# Mutations in an antibody Fv against an XRE family transcriptional regulator

The target is a bacterial XRE family transcriptional regulator, and the binder is an antibody Fv made of VH and VL.

Target sequence: MSVTVNNRFAVLLAEKRVKERRNISLQEVAKGTGISRQSLYAWENNDVHRFDDVIINALCQYFGIKPGELFEYIEDETPPPAKKKK

Starting Fv: VH: QVQLVQSGGGVVQPRRSLRLSCAASGFTIIRHKMHWVRQAPGKGLEWVAVISSYSGNQYYADSVKGRFTVSRDNSKNTLYLQMNSLRAEDTSVYYCARELSYRAGGGRRQHFLDTWGQGTLVTVSS VL: QPVLTQPPSASGSPGQRVTISCSGSSSNFDRSGVNWYQQLPGTAPKLLIYSNNKRLSGVPDRFSGSKSGTSASLAISGLQSEDEAVYYCAAYDSTFGQLYVFGGGTKLTVL

Co-folded model of the target and the binder:
């Protein structure tokens, strides 16, 4: 078990959708940021393990945030134990 | 006590609609990707759909795209599958499942379905 | 759609070791690990192995997993009658990032 870097992309997108009262697609985010959809899928899944400052800058500009708001350092949940058989 | 309890199945005629429910307890549903997986009688598991954590982006298998909609109600901690234009080949036991996202140390993040609902039978029959 | 290939059946006698294979592609196996699910007759699937070789707490240590390249294996040593089930491998396809895929399942018979 470890505390790891996680990104807040999915949370930030959800907040933006609520604020703008519309379903902002990843295709629209890609157009607005210049980031590929494949990279945005990786951000959404928390699967980015190497961070490119060009992408970080684009996301910060898109969401109107500072780089520290893109990240958090938290403990992931561990899998629960296997259930016993009857 | 992480648990998924399903409801909403039954026998329906072709081209009709049905909505399945999957109530979660022991965790907050918005924090996790949630999946629907189905199994036709005597057949293997077929992945159907997922709704992403927080953002709520939805992804579908080609076999159901345009006909099924995955959604959630965060205030009820419940996952849904709206199934429209049902066909005989949609007859299956439908499972909901929680995805856990886990990273140990310097490795790559892993994704797996750690908790499954009990299954709900949908039969599409004349 | 991405495909994970498993043999349709496997068998062994009590006490023996059986191995179930799962073949995929680099797009299945590059980004995330292979997971293994057990489905006993009439029940929901349950997770046994995640991240290629990590047993879920409470799973007997006679179950083990491995991955090499585009091939993964589930091994069951000391085979018992209650191990009779269908075993599925599963993984994400890295091309799409959001597509979770299952193998066709391997029906294990204990003789």
């Amino acid at each position: 078990m470890s505390v790891t870097v996680n990104n807040r992309f999915a949370v930030l997108l959800a907040e933006k959708r609520v604020k703008e009262r519309r379903n902002i697609s990843l295709q629209e985010v890609a157009k607005g940021t210049g980031i590929s959809r494949q990279s945005l899928y990786a951000w959404e899944n928390n699967d980015v393990h190497r961070f490119d400052d060009v992408i970080i800058n684009a996301l910060c500009q898109y969401f109107g945030i500072k780089p520290g708001e893109l990240f958090e350092y938290i403990e992931d949940e561990t899998p629960p134990p296997a259930k016993k058989k009857k | 006590q992480v648990q998924l309890v399903q409801s909403g199945g039954g026998v329906v005629q072709p081209r009709r609609s049905l909505r399945l429910s999957c109530a979660a307890s022991g965790f907050t549903i918005i924090r996790h990707k949630m999946h629907w997986v189905r199994q036709a009688p005597g057949k293997g598991l077929e992945w159907v759909a997922v709704i992403s954590s927080y953002s709520g982006n939805q992804y579908y298998a080609d076999s159901v795209k345009g006909r099924f909609t995955v959604s959630r109600d965060n205030s009820k901690n419940t996952l849904y599958l709206q199934m429209n234009s049902l066909r005989a080949e949609d007859t299956s036991v439908y499972y909901c499942a929680r995805e856990l996202s886990y990273r140990a140390g310097g490795g790559r993040r892993q994704h797996f379905l750690d908790t499954w609902g009990q299954g709900t039978l949908v039969t599409v029959s004349s | 759609q991405p495909v994970l290939t498993q043999p349709p059946s496997a068998s062994g006698s009590p006490g023996q070791r059986v191995t179930i294979s799962c073949s995929g592609s680099s797009s299945n196996f590059d980004r995330s690990g292979v997971n293994w699910y057990q489905q006993l007759p009439g029940t929901a699937p349950k997770l046994l192995i995640y991240s290629n070789n990590k047993r879920l707490s409470g799973v007997p240590d006679r179950f083990s997993g491995s991955k090499s390249g585009t091939s993964a294996s589930l091994a069951i040593s000391g085979l018992q009658s209650e191990d009779e089930a269908v075993y599925y491998c599963a993984a994400y396809d890295s091309t799409f990032g959001q597509l979770y895929v299952f193998g066709g399942g391997t029906k294990l018979t204990v003789l």

All structures and binding outcomes below come from a structure prediction model; no assay has measured any of them. Residues are numbered sequentially along each chain shown.

## VH S52M

Predicted binding affinity following VH S52M turns out higher, and the mutant becomes the parent. Ser52, in CDR-H2, hydrogen-bonds to target Glu44 and sits against it. Met52 gives up that hydrogen bond but contacts both Glu44 and Asn45 of the target. Elsewhere, VH Arg103 loses a backbone hydrogen bond to target Ser2 and its contact with Thr4, and VL Leu40 loses target Lys85. The gain probably reflects the larger surface that methionine offers.

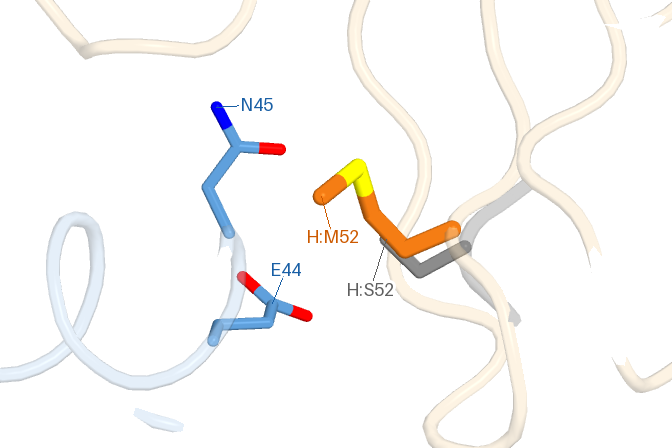
Close-up of VH S52M, with the old side chain in gray, the new one in orange, and target residues Glu44 and Asn45 in blue. Each close-up shows one of several predicted models, with close polar atoms joined by dashes; a bond that most other predictions lack is treated as absent in the text.

## VH S55E + VH Y102R

Binding to the target after VH S55E + VH Y102R is, tentatively, much reduced in the prediction, so the parent stays. In the parent, Ser55 of CDR-H2 touches target Ala10, hydrogen-bonds to Glu44, and bonds to Arg17 through its own backbone. Tyr102 of CDR-H3 lies against target Thr78. The model finds no reliable placement for either new side chain. A glutamate beside target Glu44 would set like charges together, a plausible contributor, but the pair cannot be separated.

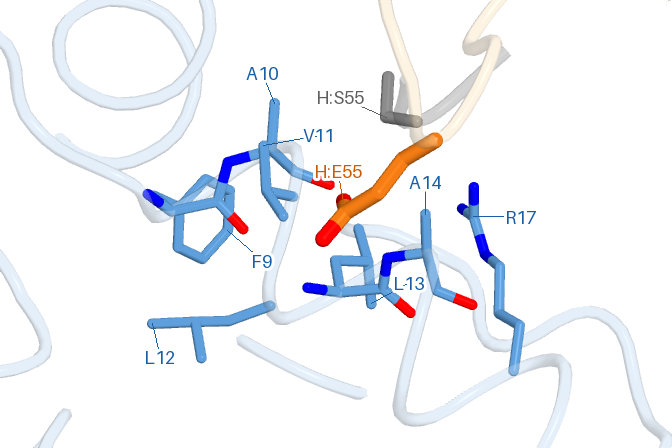
Close-up of VH S55E, with the mutant laid onto the earlier design's pose, near target residues Phe9 to Ala14 and Arg17.

## VL L56Y

Relative to the parent, VL L56Y seems to leave predicted complex formation with the target about unaffected, and it is not carried forward. Leu56, in CDR-L2, sits against target Pro79 and Ala82, whereas Tyr56 sits against Pro80. Neighboring VL Ser57 moves its contact from Pro81 to Pro80 and loses a backbone-to-backbone hydrogen bond with Ala82. VH Asp114 also loses Pro80. Both side chains can offer a nonpolar surface to this proline-rich stretch, which may be why the exchange matters little.

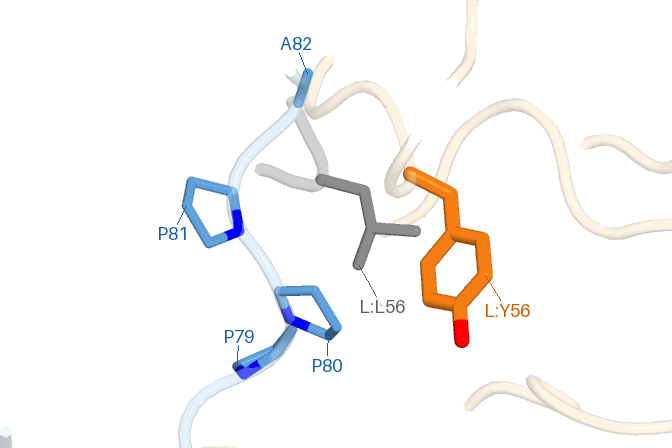
Close-up of VL L56Y beside target residues Pro79, Pro80, Pro81 and Ala82.

## VH Y59K + VL Y50N

The pair VH Y59K + VL Y50N is likely, relative to the parent, strongly detrimental to binding the target, as modelled. The parent is retained. Tyr59 of CDR-H2 stacks its bulk against target Tyr41 and hydrogen-bonds to Glu44; VL Tyr50, a framework residue, contacts target Pro79. Neither replacement is placed with confidence. Both mutations remove an aromatic ring that touches the target, a likely source of the loss, though the share of each is unknown.

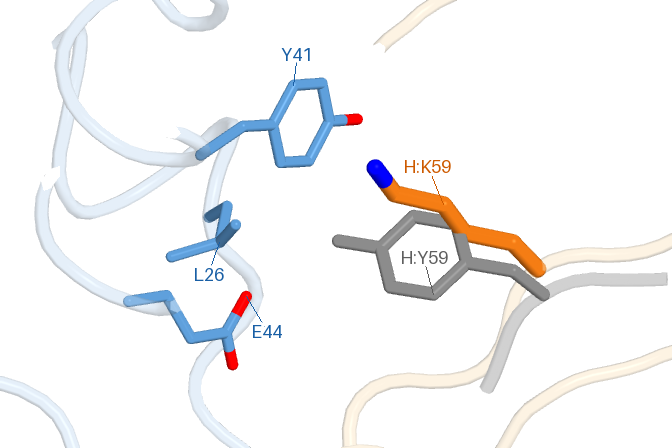
Close-up of VH Y59K, with target residues Leu26, Tyr41 and Glu44.

## VL S57G

Predicted binding affinity following VL S57G turns out about unchanged, and the parent stays as it is. Ser57, in CDR-L2, rests on target Pro81 and shares a backbone-to-backbone hydrogen bond with Ala82. Gly57 keeps only slight contact with target residues Pro80 through Lys83, and VL Leu56 loses Pro79. That so much contact can go at so little cost suggests that this edge of the interface contributes modestly to the prediction.

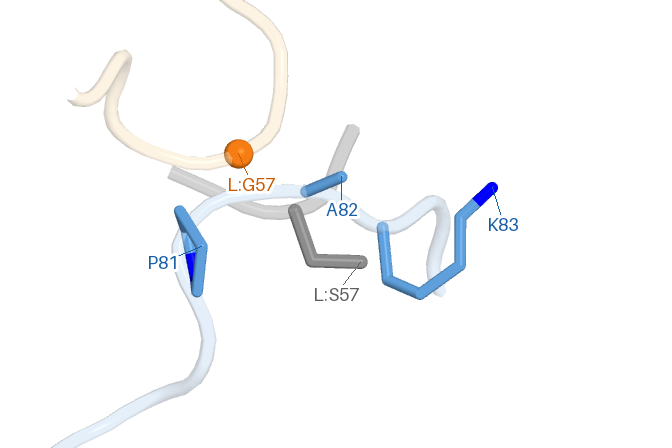
Close-up of VL S57G, with target residues Pro81, Ala82 and Lys83.

## VH G56S

Binding to the target after VH G56S is, tentatively, reduced in the prediction, and the mutation is not kept. Gly56, in CDR-H2, makes only marginal contact with target Arg17. The model gives Ser56 no dependable position. The contacts do not explain the drop, since the parent has little to lose here.

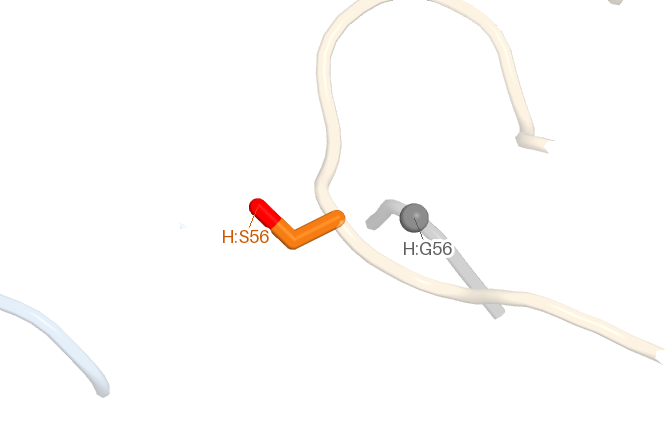
Close-up of VH G56S, where no target residue is close enough to be drawn.

## VH Y54R + VL T95S

Relative to the parent, VH Y54R + VL T95S seems to favor predicted complex formation with the target, and both mutations enter the new parent alongside VH S52M. Tyr54 of CDR-H2 lies against target Ala10 and Val11. Arg54 keeps Val11, loses Ala10, and forms a salt bridge with target Glu72. In CDR-L3, VL Thr95 has no steady target contact, while Ser95 lightly meets Gln38 and Tyr41. VH Ser55 gains contact with Glu44, but VH Leu100 loses Glu77, VH Asp114 loses Pro80, and VL Leu56 loses Pro79. The new pairing of opposite charges is the most visible gain, though the two mutations are not tested apart.

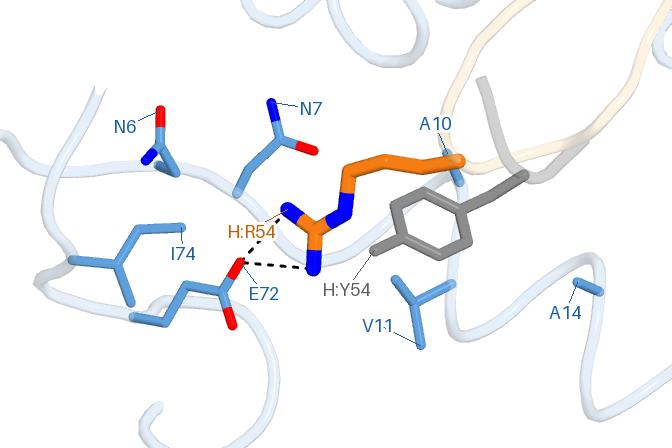
Close-up of VH Y54R, with target residues Asn6, Asn7, Ala10, Val11, Ala14, Glu72 and Ile74.

## VH Y59K + VH R103K

The pair VH Y59K + VH R103K is likely, relative to the parent, strongly detrimental to binding the target, as modelled, and is dropped. Tyr59 contacts target Tyr41 and Glu44 and hydrogen-bonds to the latter. Arg103, in CDR-H3, hydrogen-bonds to target His49 and sits against it. No trustworthy pose emerges for either lysine. R103K preserves the positive charge, so charge alone does not seem to be enough to hold this pair of positions together.

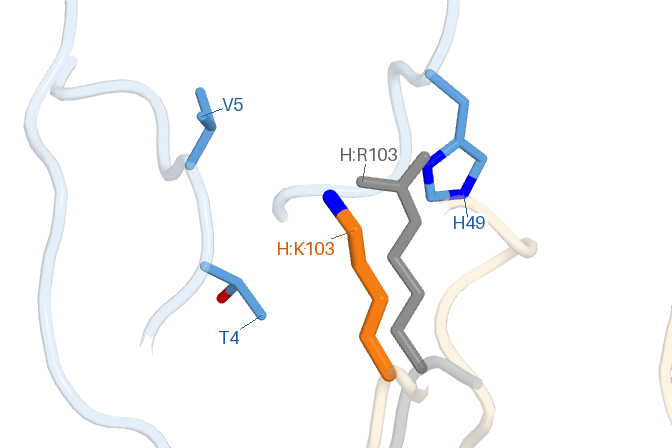
Close-up of VH R103K, with the mutant laid onto the earlier design's pose, near target residues Thr4, Val5 and His49.

## VL Y92R

Predicted binding affinity following VL Y92R turns out far lower, and the parent is unchanged. Tyr92, in CDR-L3, hydrogen-bonds to target Asn45 and rests against it; Arg92 only grazes that residue. VL Gln98 gains a hydrogen bond to Asn45, but VH Met52 and VH His111 lose their contacts with Asn45, and VH Ser55 loses its packing against Glu44. The likely cause is the loss of an aromatic surface at Asn45, which the arginine does not replace.

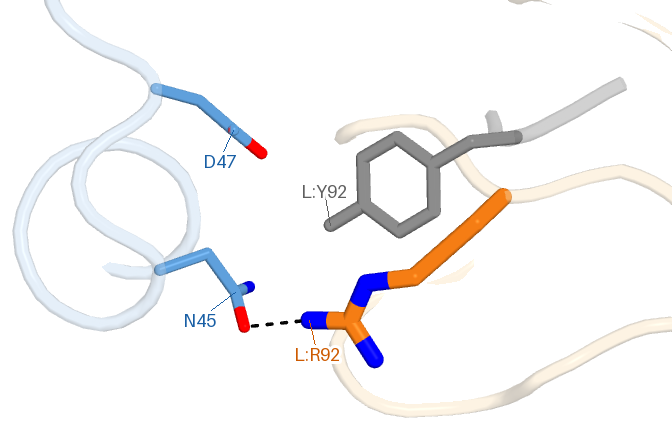
Close-up of VL Y92R, with target residues Asn45 and Asp47.

## VH R103G

Binding to the target after VH R103G is, tentatively, much reduced in the prediction, and the mutation is not carried forward. Arg103 hydrogen-bonds to target His49 and lies against it in the parent. Gly103 has no side chain with which to do either, and the model does not place it confidently. Because this is a single mutation, it indicates that the Arg103 side chain itself matters.

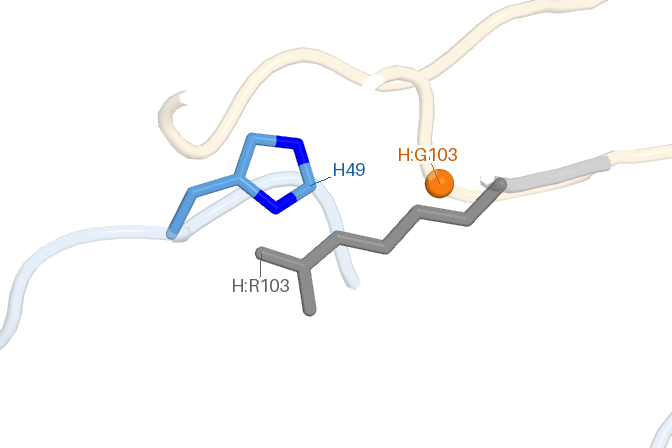
Close-up of VH R103G, with the mutant laid onto the earlier design's pose, near target residue His49.

## VH M52I + VL G97N

Relative to the parent, VH M52I + VL G97N seems to disfavor predicted complex formation with the target, and by a large margin; the parent stands. Met52 touches target Glu44 and Asn45, while Ile52 reaches only Glu44. In CDR-L3, Gly97 makes slight contact with target Tyr41, and Asn97 contacts it more fully. VH His111 loses its hydrogen bond to Asn45, VL Gln98 loses one to the backbone of Tyr41, and VL Tyr50 shifts from Pro79 to Pro80. Isoleucine's shorter side chain may account for the lost Asn45 contact, but the pair leaves the cause of the overall drop open.

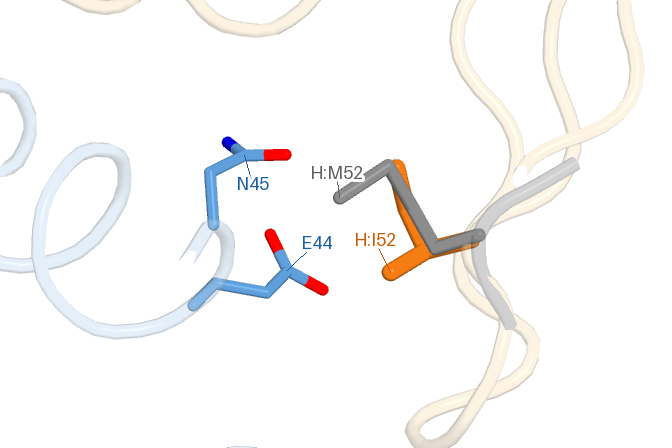
Close-up of VH M52I, with target residues Glu44 and Asn45.

## VH K33N

The mutation VH K33N is likely, relative to the parent, beneficial for binding the target, as modelled. It joins VH S52M, VH Y54R and VL T95S in the new parent. Lys33, in CDR-H1, hydrogen-bonds to target Asn45 and sits against it; Asn33 keeps the hydrogen bond with less packing. VH Met52 loses Glu44, and VH His111 and VL Tyr92 each lose a hydrogen bond to Asn45. The contact changes do not explain the gain. One possibility is that a neutral amide gives up its water more cheaply than a charged lysine.

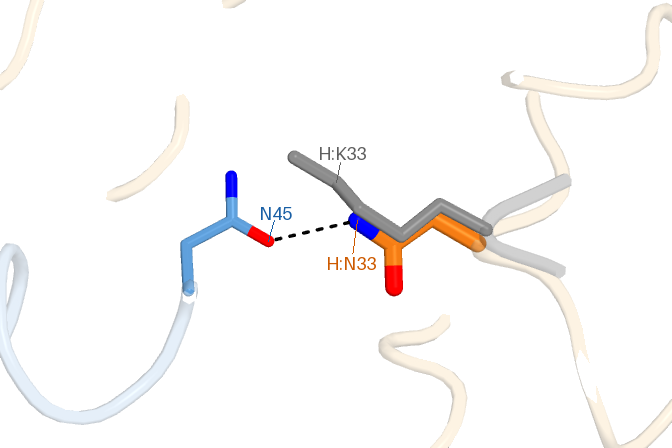
Close-up of VH K33N, with target residue Asn45.

## VH R109I

Predicted binding affinity following VH R109I turns out far lower, and the parent is kept. Arg109, in CDR-H3, forms a salt bridge with target Asp76, hydrogen-bonds to Asn6 and to the backbone of Asn46, packs against Asn46, and bonds to His49 through its own backbone. Ile109 has no confident placement. An uncharged hydrocarbon side chain can supply neither the salt bridge nor the side-chain hydrogen bonds, which probably explains the loss.

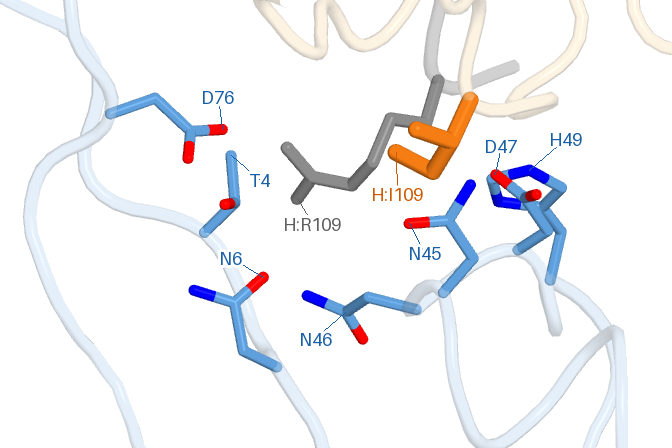
Close-up of VH R109I, with the mutant laid onto the earlier design's pose, near target residues Thr4, Asn6, Asn45, Asn46, Asp47, His49 and Asp76.

## VH H111K + VL F96P

Binding to the target after VH H111K + VL F96P is, tentatively, much reduced in the prediction, and neither mutation is kept. His111, in CDR-H3, hydrogen-bonds to target Asp47 and rests against it. Lys111 turns to Asn45 instead, bonding to its side chain and backbone. VL Phe96, in CDR-L3, lightly touches target Tyr41; Pro96 has no steady contact. VH Asn33 loses its hydrogen bond to Asn45, VL Gln98 loses one to Glu44, and VL Ser57 loses Pro81. The lysine's new bonds evidently do not compensate, but the two mutations cannot be told apart.

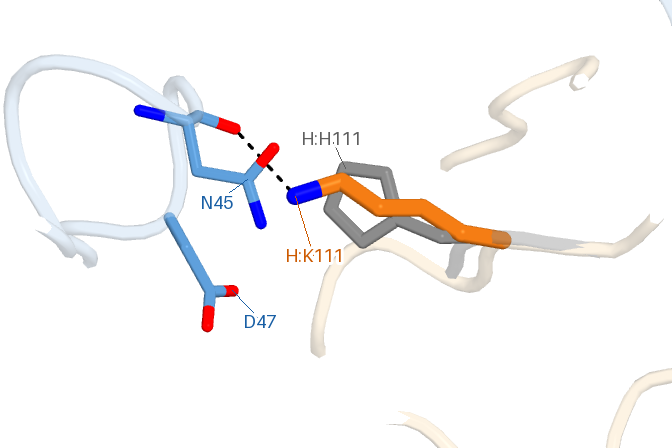
Close-up of VH H111K, with target residues Asn45 and Asp47.

## VH R54N + VH Y59W

Relative to the parent, VH R54N + VH Y59W seems to disfavor predicted complex formation with the target strongly, and the parent stays. Arg54 forms a salt bridge with target Glu72, hydrogen-bonds to the backbone of Asn7, and contacts Val11. Tyr59 sits against Tyr41 and Glu44 and hydrogen-bonds to Glu44. Neither new residue is confidently positioned. Asparagine has no charge to offer Glu72, a plausible part of the loss; the contribution of tryptophan is unresolved.

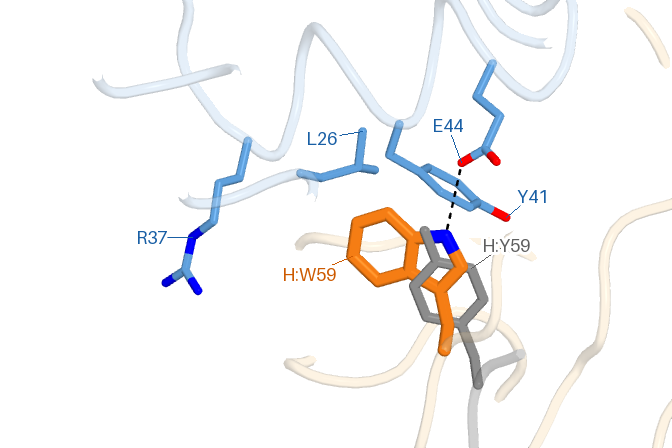
Close-up of VH Y59W, with target residues Leu26, Arg37, Tyr41 and Glu44.

## VH R109L

The mutation VH R109L is likely, relative to the parent, strongly detrimental to binding the target, as modelled, and is not adopted. Arg109 has the same contacts as before: target Asp76, Asn6, Asn46 and His49. Leu109 has no dependable pose. As with isoleucine, the probable reason is that a nonpolar side chain cannot replace arginine's charge and hydrogen bonds.

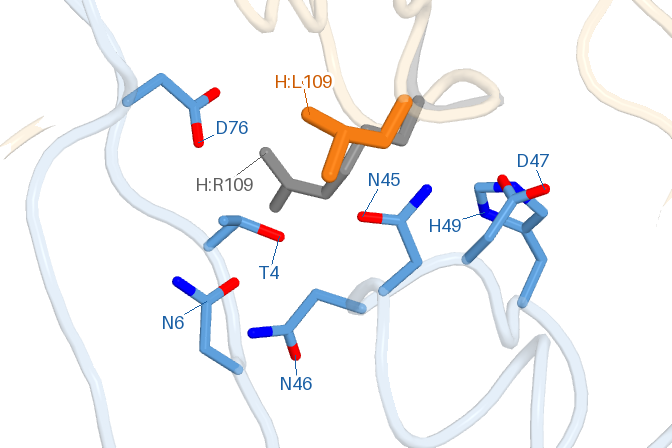
Close-up of VH R109L, with target residues Thr4, Asn6, Asn45, Asn46, Asp47, His49 and Asp76.

## VH N57S + VL G97D

Predicted binding affinity following VH N57S + VL G97D turns out about unchanged, and the parent is retained. Asn57, in CDR-H2, hydrogen-bonds to target Arg17 and Glu44 and packs against Glu44. Ser57 keeps both hydrogen bonds without the packing. VL Gly97 only brushes target Tyr41, and Asp97 only brushes Arg37. The retained polar contacts may explain the small effect, although opposing effects within the pair are possible.

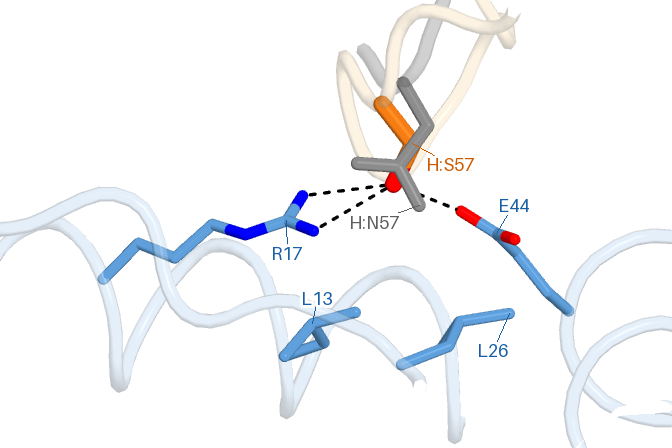
Close-up of VH N57S, with target residues Leu13, Arg17, Leu26 and Glu44.

## The overall best design

The best design carries VH K33N, VH S52M, VH Y54R and VL T95S, and its predicted binding is far better than that of the starting Fv.

Final Fv: VH: QVQLVQSGGGVVQPRRSLRLSCAASGFTIIRHNMHWVRQAPGKGLEWVAVIMSRSGNQYYADSVKGRFTVSRDNSKNTLYLQMNSLRAEDTSVYYCARELSYRAGGGRRQHFLDTWGQGTLVTVSS VL: QPVLTQPPSASGSPGQRVTISCSGSSSNFDRSGVNWYQQLPGTAPKLLIYSNNKRLSGVPDRFSGSKSGTSASLAISGLQSEDEAVYYCAAYDSSFGQLYVFGGGTKLTVL

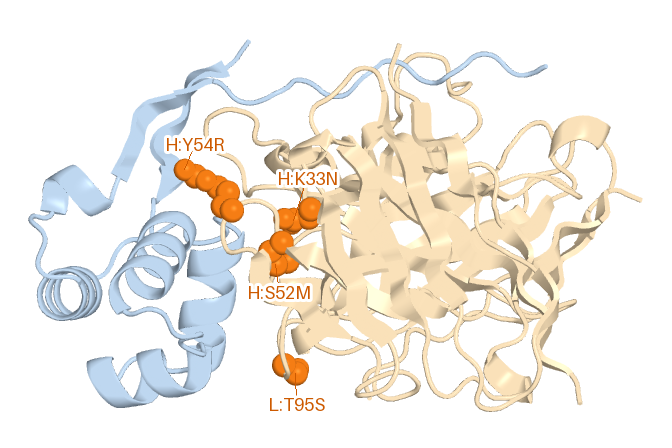
The whole final complex, with the target in pale blue, the binder in pale orange, and side chains that differ from the start as orange spheres.

## What this target wants from a binder

The predictions favor an arginine at VH 109 most clearly: it meets target Asp76, Asn6 and Asn46, and both nonpolar replacements fail on their own. They also favor arginine at VH 103, against target His49, where glycine alone is costly. Lysine there is tested only alongside Y59K.

In CDR-H2, the predictions favor a long, flexible nonpolar side chain at VH 52, near target Glu44 and Asn45, and a positive charge at VH 54, facing Glu72. The evidence for isoleucine's weakness at 52 and for arginine's benefit at 54 comes from pairs. Tyrosine at VH 59 is best kept against Tyr41 and Glu44, since every pair that replaces it does much worse, though none isolates it. Glycine at VH 56 is also worth keeping, for reasons the contacts do not show. A small residue at VH 55 looks prudent near Glu44, again on paired evidence.

Around target Asn45, the predictions favor a compact, neutral, polar residue at VH 33 and an aromatic one at VL 92. Histidine at VH 111, facing Asp47, is the safer choice, but lysine is tested there only with a second mutation. VL 56 and 57, along the target's proline-rich tail, tolerate change and offer little predicted gain so far. VH 57 appears tolerant when its hydrogen bonds survive, subject to the same doubt about pairs.